# Tuning a minibinder against a type 12 methyltransferase

The target is a type 12 methyltransferase from the bacterial family Paenibacillaceae, and the sequence used here may be just one domain of the protein.

Target sequence: MGTSNWQNISYCVELIRRVAPSSVLDVGVGFGRWGMICREFLDVWQGRVFREQWTTTIEGIEVFERSIDDYHDFFYNRIYRTEAYDFLVTQKEQRKYDLIILGDVLEHFTKRRGDELLRSCLEISRYVLLNIPIGQDWPQGSEYGNEYETHRSDWNEADFQKYPVVEKKMFKDYIGRDFATMLLQGSLLH

The starting binder, a helical design of 63 residues: SSELRRVVITKEDEETLAHPEAQILKALFRQYYRERYGEGVPEEEVRAAFVVYLRKIYGELSR

The two are predicted to dock like this:
Amino acid sequence: MGTSNWQNISYCVELIRRVAPSSVLDVGVGFGRWGMICREFLDVWQGRVFREQWTTTIEGIEVFERSIDDYHDFFYNRIYRTEAYDFLVTQKEQRKYDLIILGDVLEHFTKRRGDELLRSCLEISRYVLLNIPIGQDWPQGSEYGNEYETHRSDWNEADFQKYPVVEKKMFKDYIGRDFATMLLQGSLLH
Amino acid sequence: SSELRRVVITKEDEETLAHPEAQILKALFRQYYRERYGEGVPEEEVRAAFVVYLRKIYGELSR
């Protein structure tokens, strides 16, 4: 089940522009929405219109092969073909990013693993941009045989009180279900 | 590109194309498409390809 709604995109663009990252990790790339948006606003909008002028490092993590297409290689500098928890928690990658985007990702893990994943992202970044369904009204189950789309946890606003949330906005999708966008301050100072 | 000439753009597609967030992505997608398939590619073909991409995004959200 996809939860990447359009209602929050303008707010996410504003936050991405404010962070002004030189390096971005898009966790759960899917069809590449955030890579395209980041490229547009971090390079093209800054006057670096053509690909040879682009300076922002945009990387992604995507385990599901059937989501990846030709255009991914155009917008992303690299896509790691691996499971996000394994890459970020188990292997404890040492790469650092100005921004990590968790776009509708945490609900696909248990609460415990989701917390571990978010903490690991905060440890290696300046900021985390989090998009997440709120409450229990969201469908749970795989889409197109992709078990990585199965919801395994429900999240509420209170769950984030323990995290360094610096911006938050609530949205409703097309049929009135709640979802949130949050910007969290990571541990990296430079 | 013959497969893209078979794409029938629906009223739903036109509504999606008009969405402000879709307009943000359009120019960058055009750059990708023309670099990949040639600068001489008609805008109509670029538009059809972009519609196919947007259907993936909206189809994923709508199911």

The site is a mostly helical patch of the target, where Met36, Ile37, Phe41, Tyr71, Phe74 and Phe75 offer a hydrophobic surface. Among them lie charged residues, including Arg33, Glu40, Glu52 and Asp70, while loops contribute Trp6, Phe31, Val49 and Phe50. The binder meets this patch with its third and fourth helices.

All structures and binding changes here are computed rather than measured, and reflect how a structure prediction model rates each variant's interface. In each round, a script makes one or more mutations in the parent sequence, meaning the best design so far.

## The hydrophobic patch and the binder's tail

Round 1. Does L28F, in helix 3, make the binder less effective?

Result: Yes, it is predicted to be less effective. The binder's Leu28 nestles against the target's Arg39, Glu40, Trp54 and Phe75. With phenylalanine there, the model cannot place the binder with confidence. Both side chains are hydrophobic, so the trouble is probably the size and shape of the rigid ring.

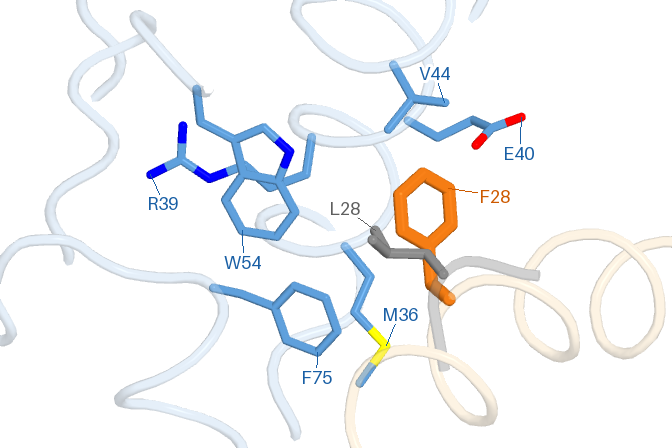
L28F, with the old side chain in gray, the new one in orange, and target residues including Met36, Glu40, Trp54 and Phe75 in blue. Each close-up shows one of several predicted models, with close polar atoms joined by dashes; some don't hold up in repeat predictions, and the text doesn't count them.

Round 2. Is the Y53W version, altered in helix 4, a better binder than the parent sequence?

Result: No, the prediction puts them on par. Tryptophan rests against the target's Met36 and Tyr71 just as tyrosine does, although the binder's Phe29 loses touch with that methionine. Either aromatic seems to serve, and the parent sequence keeps Tyr53.

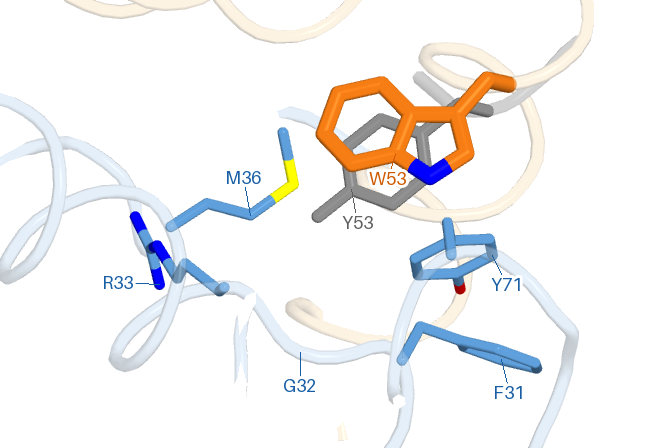
Y53W beside the target's Phe31, Arg33, Met36 and Tyr71.

Round 3. Does R63N, at the binder's C-terminus, weaken binding?

Result: No, predicted binding looks unaffected. Neither arginine nor asparagine makes a lasting contact with the target in this comparison, which may be why removing the charge matters so little. Arginine stays.

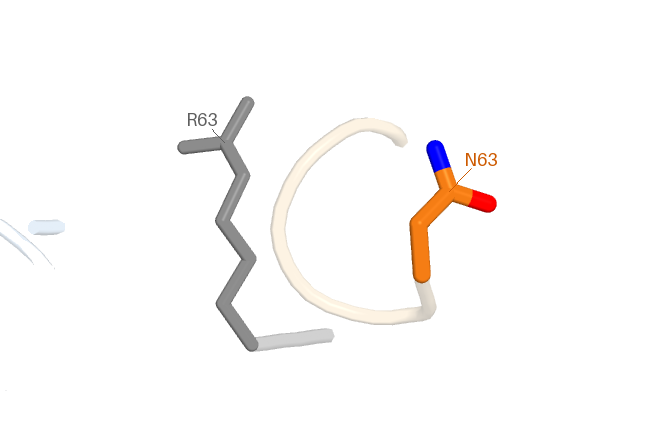
R63N, with the old binder laid onto the new pose and no target residue close enough to draw.

Round 4. Does F29W, in helix 3, leave the binder less effective?

Result: No, it is predicted to be more effective, and F29W joins the parent sequence. The binder's Phe29 leans on the target's Met36, whereas tryptophan reaches the target's Tyr71. The broader indole ring plausibly covers this aromatic part of the site better.

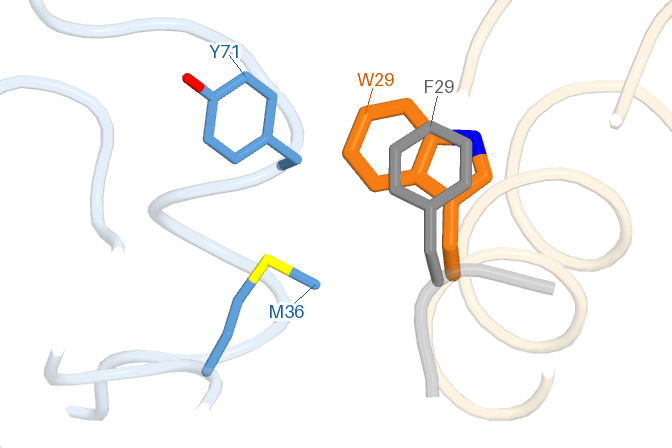
F29W with the target's Met36 and Tyr71.

Round 5. Does Y32R, a turn further along helix 3, give a better binder than the parent sequence?

Result: No, it gives a far poorer one in the model. The binder's Tyr32 lies against the target's Asp70, Tyr71, Phe74 and Phe75, and the arginine variant finds no reliable binding position. Arginine might look like a partner for the aspartate, but this largely aromatic surface probably needs a ring more than a flexible, charged chain.

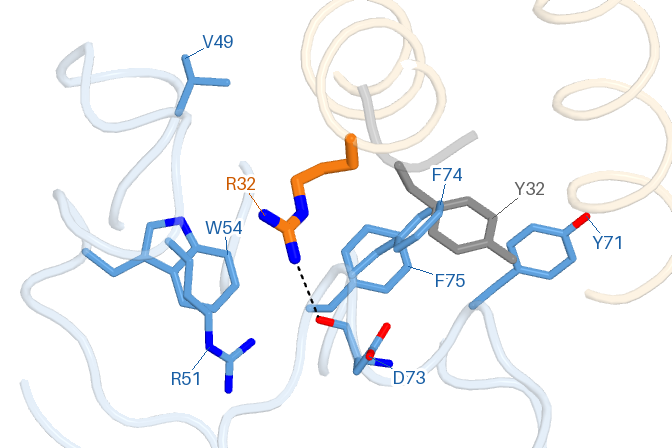
Y32R among target residues including Trp54, Tyr71, Phe74 and Phe75.

Round 6. Does S62L, at the end of helix 4, weaken binding?

Result: No, computed binding is about the same. The binder's Ser62 only grazes the target's Tyr174, and leucine finds no stable partner, so its hydrophobic surface apparently goes unused. Elsewhere, the binder's His19 settles against the target's Trp6 without evident benefit. The mutation is not kept.

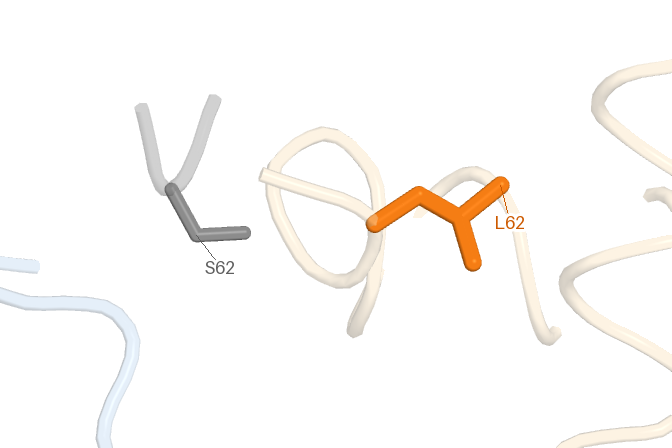
S62L, with the old binder overlaid on the new pose and no target residue near enough to show.

## Polar contacts around the patch

Round 7. Does Q31F, in helix 3, make the binder less effective?

Result: Yes, it is predicted to be far less effective. The binder's Gln31 hydrogen-bonds to the backbone of the target's Val49 and Arg51 while resting against Phe50 and Phe74. The phenylalanine variant has no convincing docked structure. A ring cannot replace the amide's hydrogen bonds, and that loss likely outweighs any appeal of the aromatic neighbors.

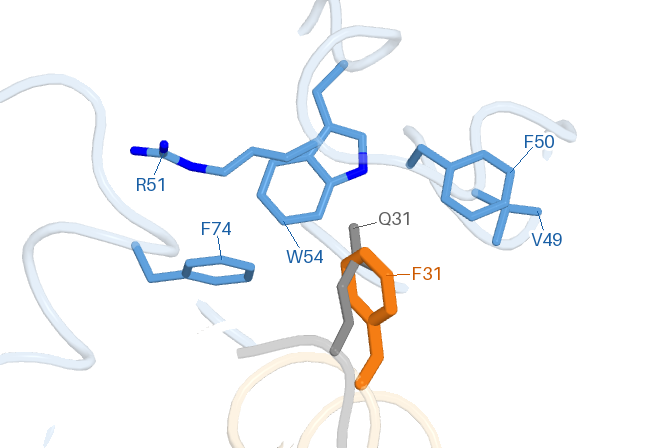
Q31F with the target's Val49, Phe50, Arg51, Trp54 and Phe74.

Round 8. Is the E21D version, changed early in helix 3, a better binder than the parent sequence?

Result: No, it is modelled as a poorer binder. Glutamate and aspartate both touch the target's Ile9, and the binder's His19 again picks up the target's Trp6. Aspartate carries the same charge on a shorter chain, so reach may matter, but the contacts do not explain the decline.

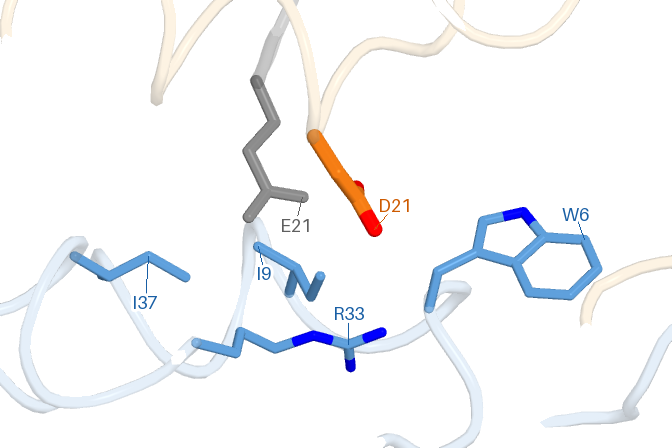
E21D near the target's Trp6, Ile9, Arg33 and Ile37.

Round 9. Does P42S/K56E, which changes a loop and helix 4, weaken binding?

Result: Yes, predicted binding falls sharply. The binder's Pro42 has no regular partner on the target, while its Lys56 lies along the target's Phe31. With both replaced, the binder's placement becomes uncertain. Reversing a charge at the interface is a plausible cause, but losing proline could also loosen the loop, and this round cannot separate the two.

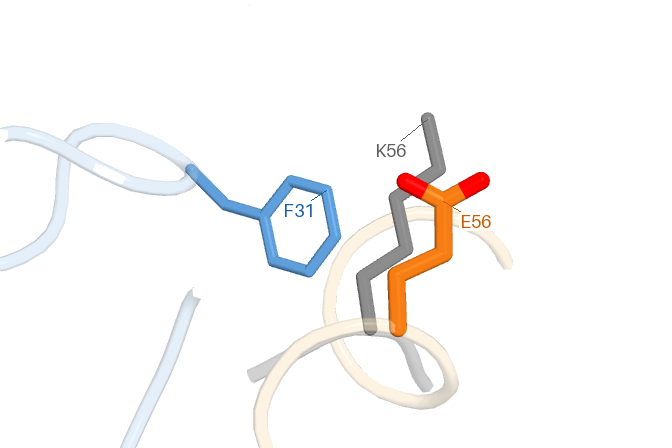
K56E beside the target's Phe31.

Round 10. Does E35R, late in helix 3, render the binder less effective?

Result: No, the model finds it more effective, and E35R is carried forward. The binder's Glu35 touches the target's Phe74. Arginine preserves that contact and adds a salt bridge to the target's Glu52, so better charge pairing is the likely reason. The binder's His19 also meets the target's Trp6, but that happens without any gain in rounds 6 and 8.

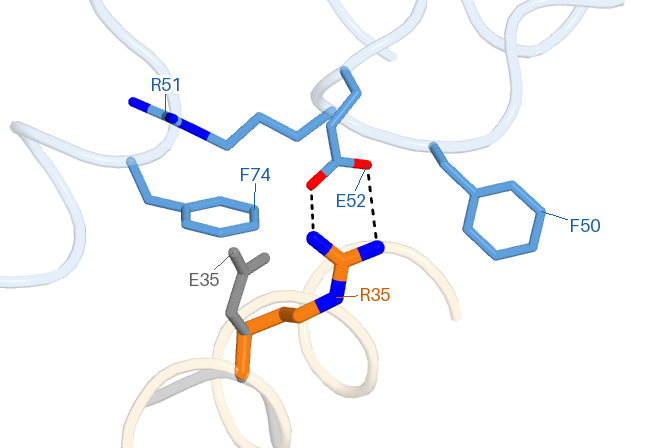
E35R with the target's Phe50, Arg51, Glu52 and Phe74.

## Along the contact face of helix 3

Round 11. Is the L28D version a better binder than the parent sequence?

Result: No, it is predicted to be far poorer. In the parent sequence, Leu28 fits among the target's Met36, Arg39, Glu40, Trp54 and Phe75. Aspartate yields no trustworthy complex. It would put a negative charge among hydrophobic groups and close to a glutamate, which is probably costly on both counts.

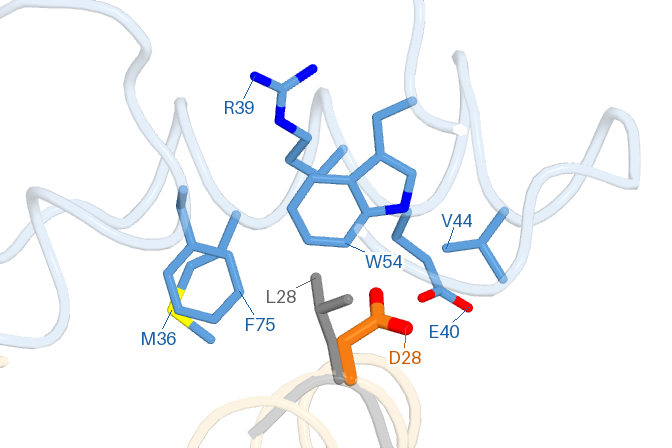
L28D laid onto the earlier design's pose, with target residues including Met36, Glu40, Trp54 and Phe75.

Round 12. Does R36N/K56E, spanning helices 3 and 4, weaken binding?

Result: Yes, by a wide margin in the prediction. The binder's Arg36 forms a salt bridge with the target's Asp70, and its Lys56 pairs with the target's Asp69 while touching Phe31. The variant cannot be docked with confidence. Removing one positive charge and reversing another probably suits these acidic neighbors badly, though neither mutation is tested alone.

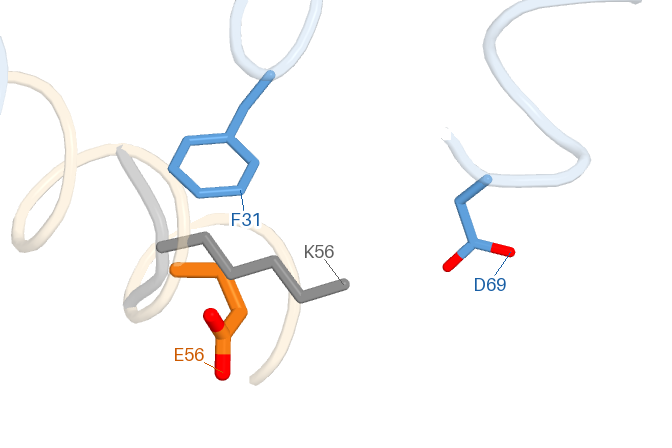
K56E with the target's Phe31 and Asp69, the variant laid onto the earlier design's pose.

Round 13. Does Y32L/R36G make the binder less effective?

Result: Yes, it is computed to be much less effective. The variant gives up the ring that meets the target's Asp70, Tyr71, Phe74 and Phe75, along with the arginine that pairs with Asp70, and no dependable binding mode emerges. Leucine may cover the aromatic surface poorly, and glycine may destabilize the helix, but each mutation's share is unknown.

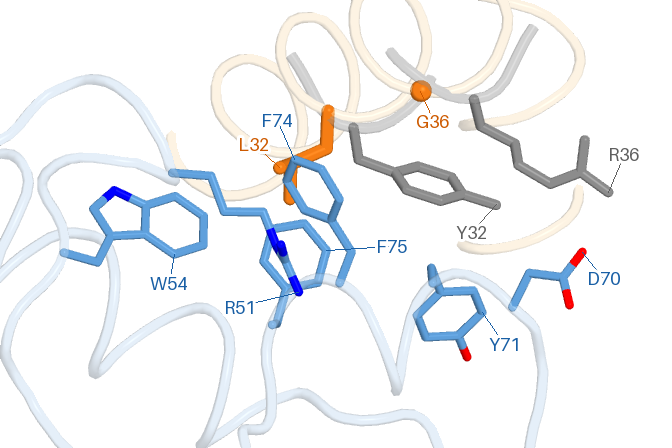
Y32L/R36G laid onto the earlier design's pose, near target residues including Asp70, Tyr71, Phe74 and Phe75.

Round 14. Does the L25A version bind better than the parent sequence?

Result: No, it is expected to bind far worse. The binder's Leu25 spans the target's Met36 and Ile37, whereas alanine reaches only the methionine. The smaller side chain likely leaves a gap in the hydrophobic packing. A new contact between the binder's Glu21 and the target's Trp6 does not compensate.

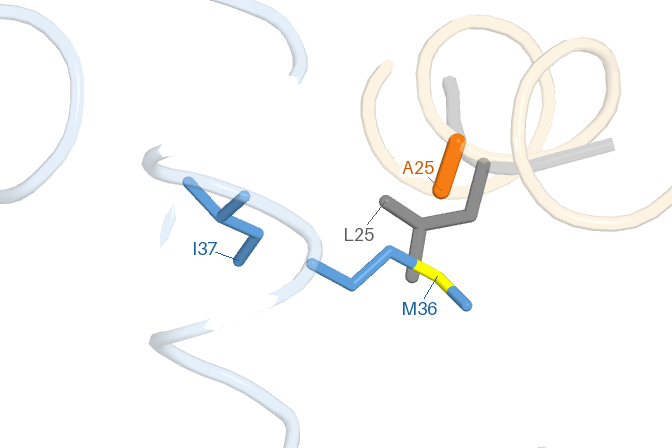
L25A facing the target's Met36 and Ile37.

Round 15. Does Q31R weaken binding?

Result: Yes, predicted binding is much weaker. Glutamine at this binder position holds the target's backbone at Val49 and Arg51 and fits against Phe50 and Phe74, but with arginine the model is unsure where the binder sits. Arginine can donate hydrogen bonds, yet it is longer, charged and lacks the amide's accepting oxygen. Together with Q31F, this suggests a need for glutamine's particular geometry.

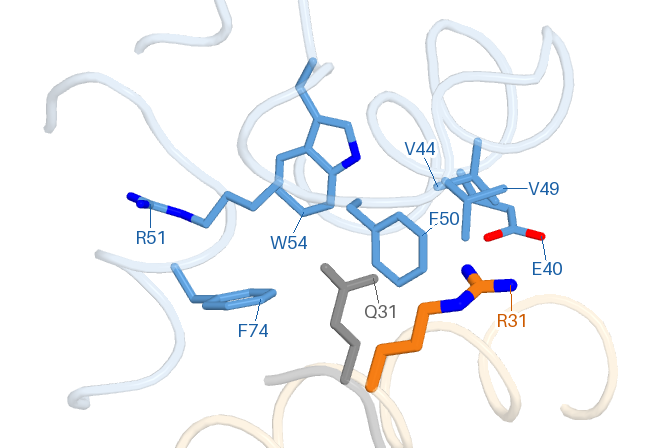
Q31R among target residues including Val49, Phe50, Arg51 and Phe74.

## The interface center and the flanking helices

Round 16. Does L28I/I57M, in helices 3 and 4, leave the binder less effective?

Result: No, it is predicted to be more effective, and both mutations enter the parent sequence. The binder's Ile28 retains leucine's contacts with the target's Met36, Glu40 and Phe75 but lets go of Arg39 and Trp54. At binder position 57, packing shifts from the target's Phe31 to Arg33, and a backbone hydrogen bond moves from the target's Thr3 to Ser4.

Both swaps preserve hydrophobic character while changing shape, which may let the helices seat more comfortably. Because they arrive together, neither can take the credit alone.

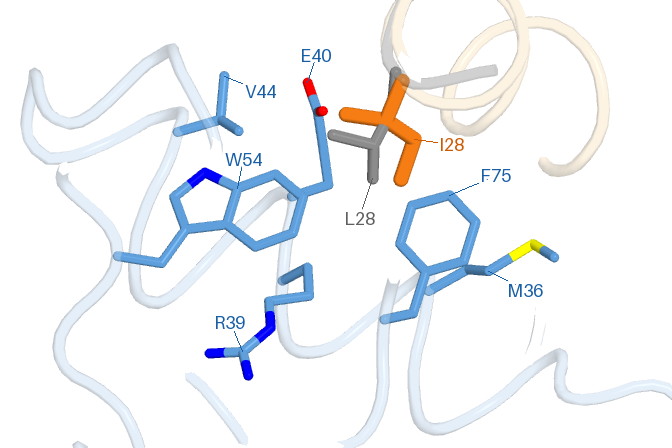
L28I with target residues including Met36, Arg39, Glu40, Trp54 and Phe75.

Round 17. Is the E14R version, altered in helix 2, a better binder than the parent sequence?

Result: No, it is a far poorer binder in the prediction. Neither side chain has a persistent target contact, so direct interactions do not explain the drop. Elsewhere, the binder's Glu21 loses its salt bridge to the target's Arg33, and its Tyr53 stops packing against the target's Phe31. The binder's Ile28 trades the target's Glu40 for Arg39 and Val44, while its Leu25 picks up that glutamate. The charge reversal may shift the binder indirectly, and it is not kept.

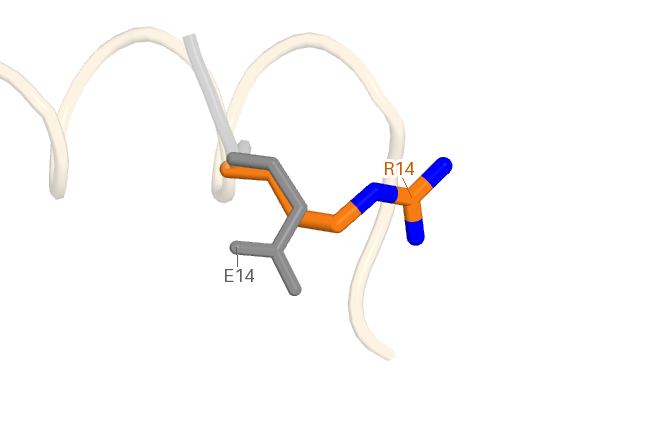
E14R, with no target residue close enough to draw.

## What this target wants from a binder

The best design is the one from round 16. It carries L28I/F29W/E35R/I57M, has a confidently modelled interface and is predicted to bind far better than the starting design.

Final sequence: SSELRRVVITKEDEETLAHPEAQILKAIWRQYYRRRYGEGVPEEEVRAAFVVYLRKMYGELSR

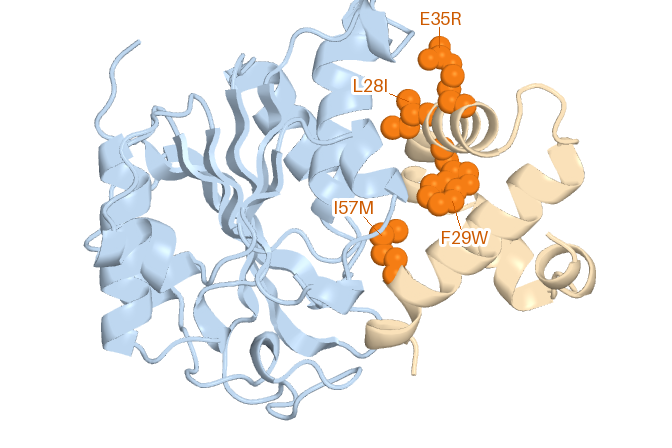
The whole final complex, with the target in pale blue, the binder in pale orange and the side chains of L28I/F29W/E35R/I57M as orange spheres.

The predictions favor a binder whose third helix lays a closely fitted hydrophobic face over the target's Met36, Ile37, Tyr71, Phe74 and Phe75. On the binder, that means leucine at 25, a branched aliphatic residue at 28, tryptophan at 29 and tyrosine at 32. Helix 4 adds an aromatic at 53, where tyrosine and tryptophan fare alike, and methionine at 57, which is favored in combination with Ile28.

Around that core, the model prefers specific polar partners. The binder's Gln31 bonds to the target's backbone, and its Arg35 pairs with the target's Glu52. Positive charges at binder positions 36 and 56, near the target's Asp70 and Asp69, also look worth keeping, although that evidence comes only from paired mutations.

Within the binder, the predictions argue against shrinking Leu25 to alanine, putting phenylalanine or an acid at 28, replacing Gln31, removing the ring at 32 or shortening Glu21. The mutations tried at 62 and 63 make little difference, but a position without target contacts is not always free to change: at 14, the model strongly favors glutamate over arginine.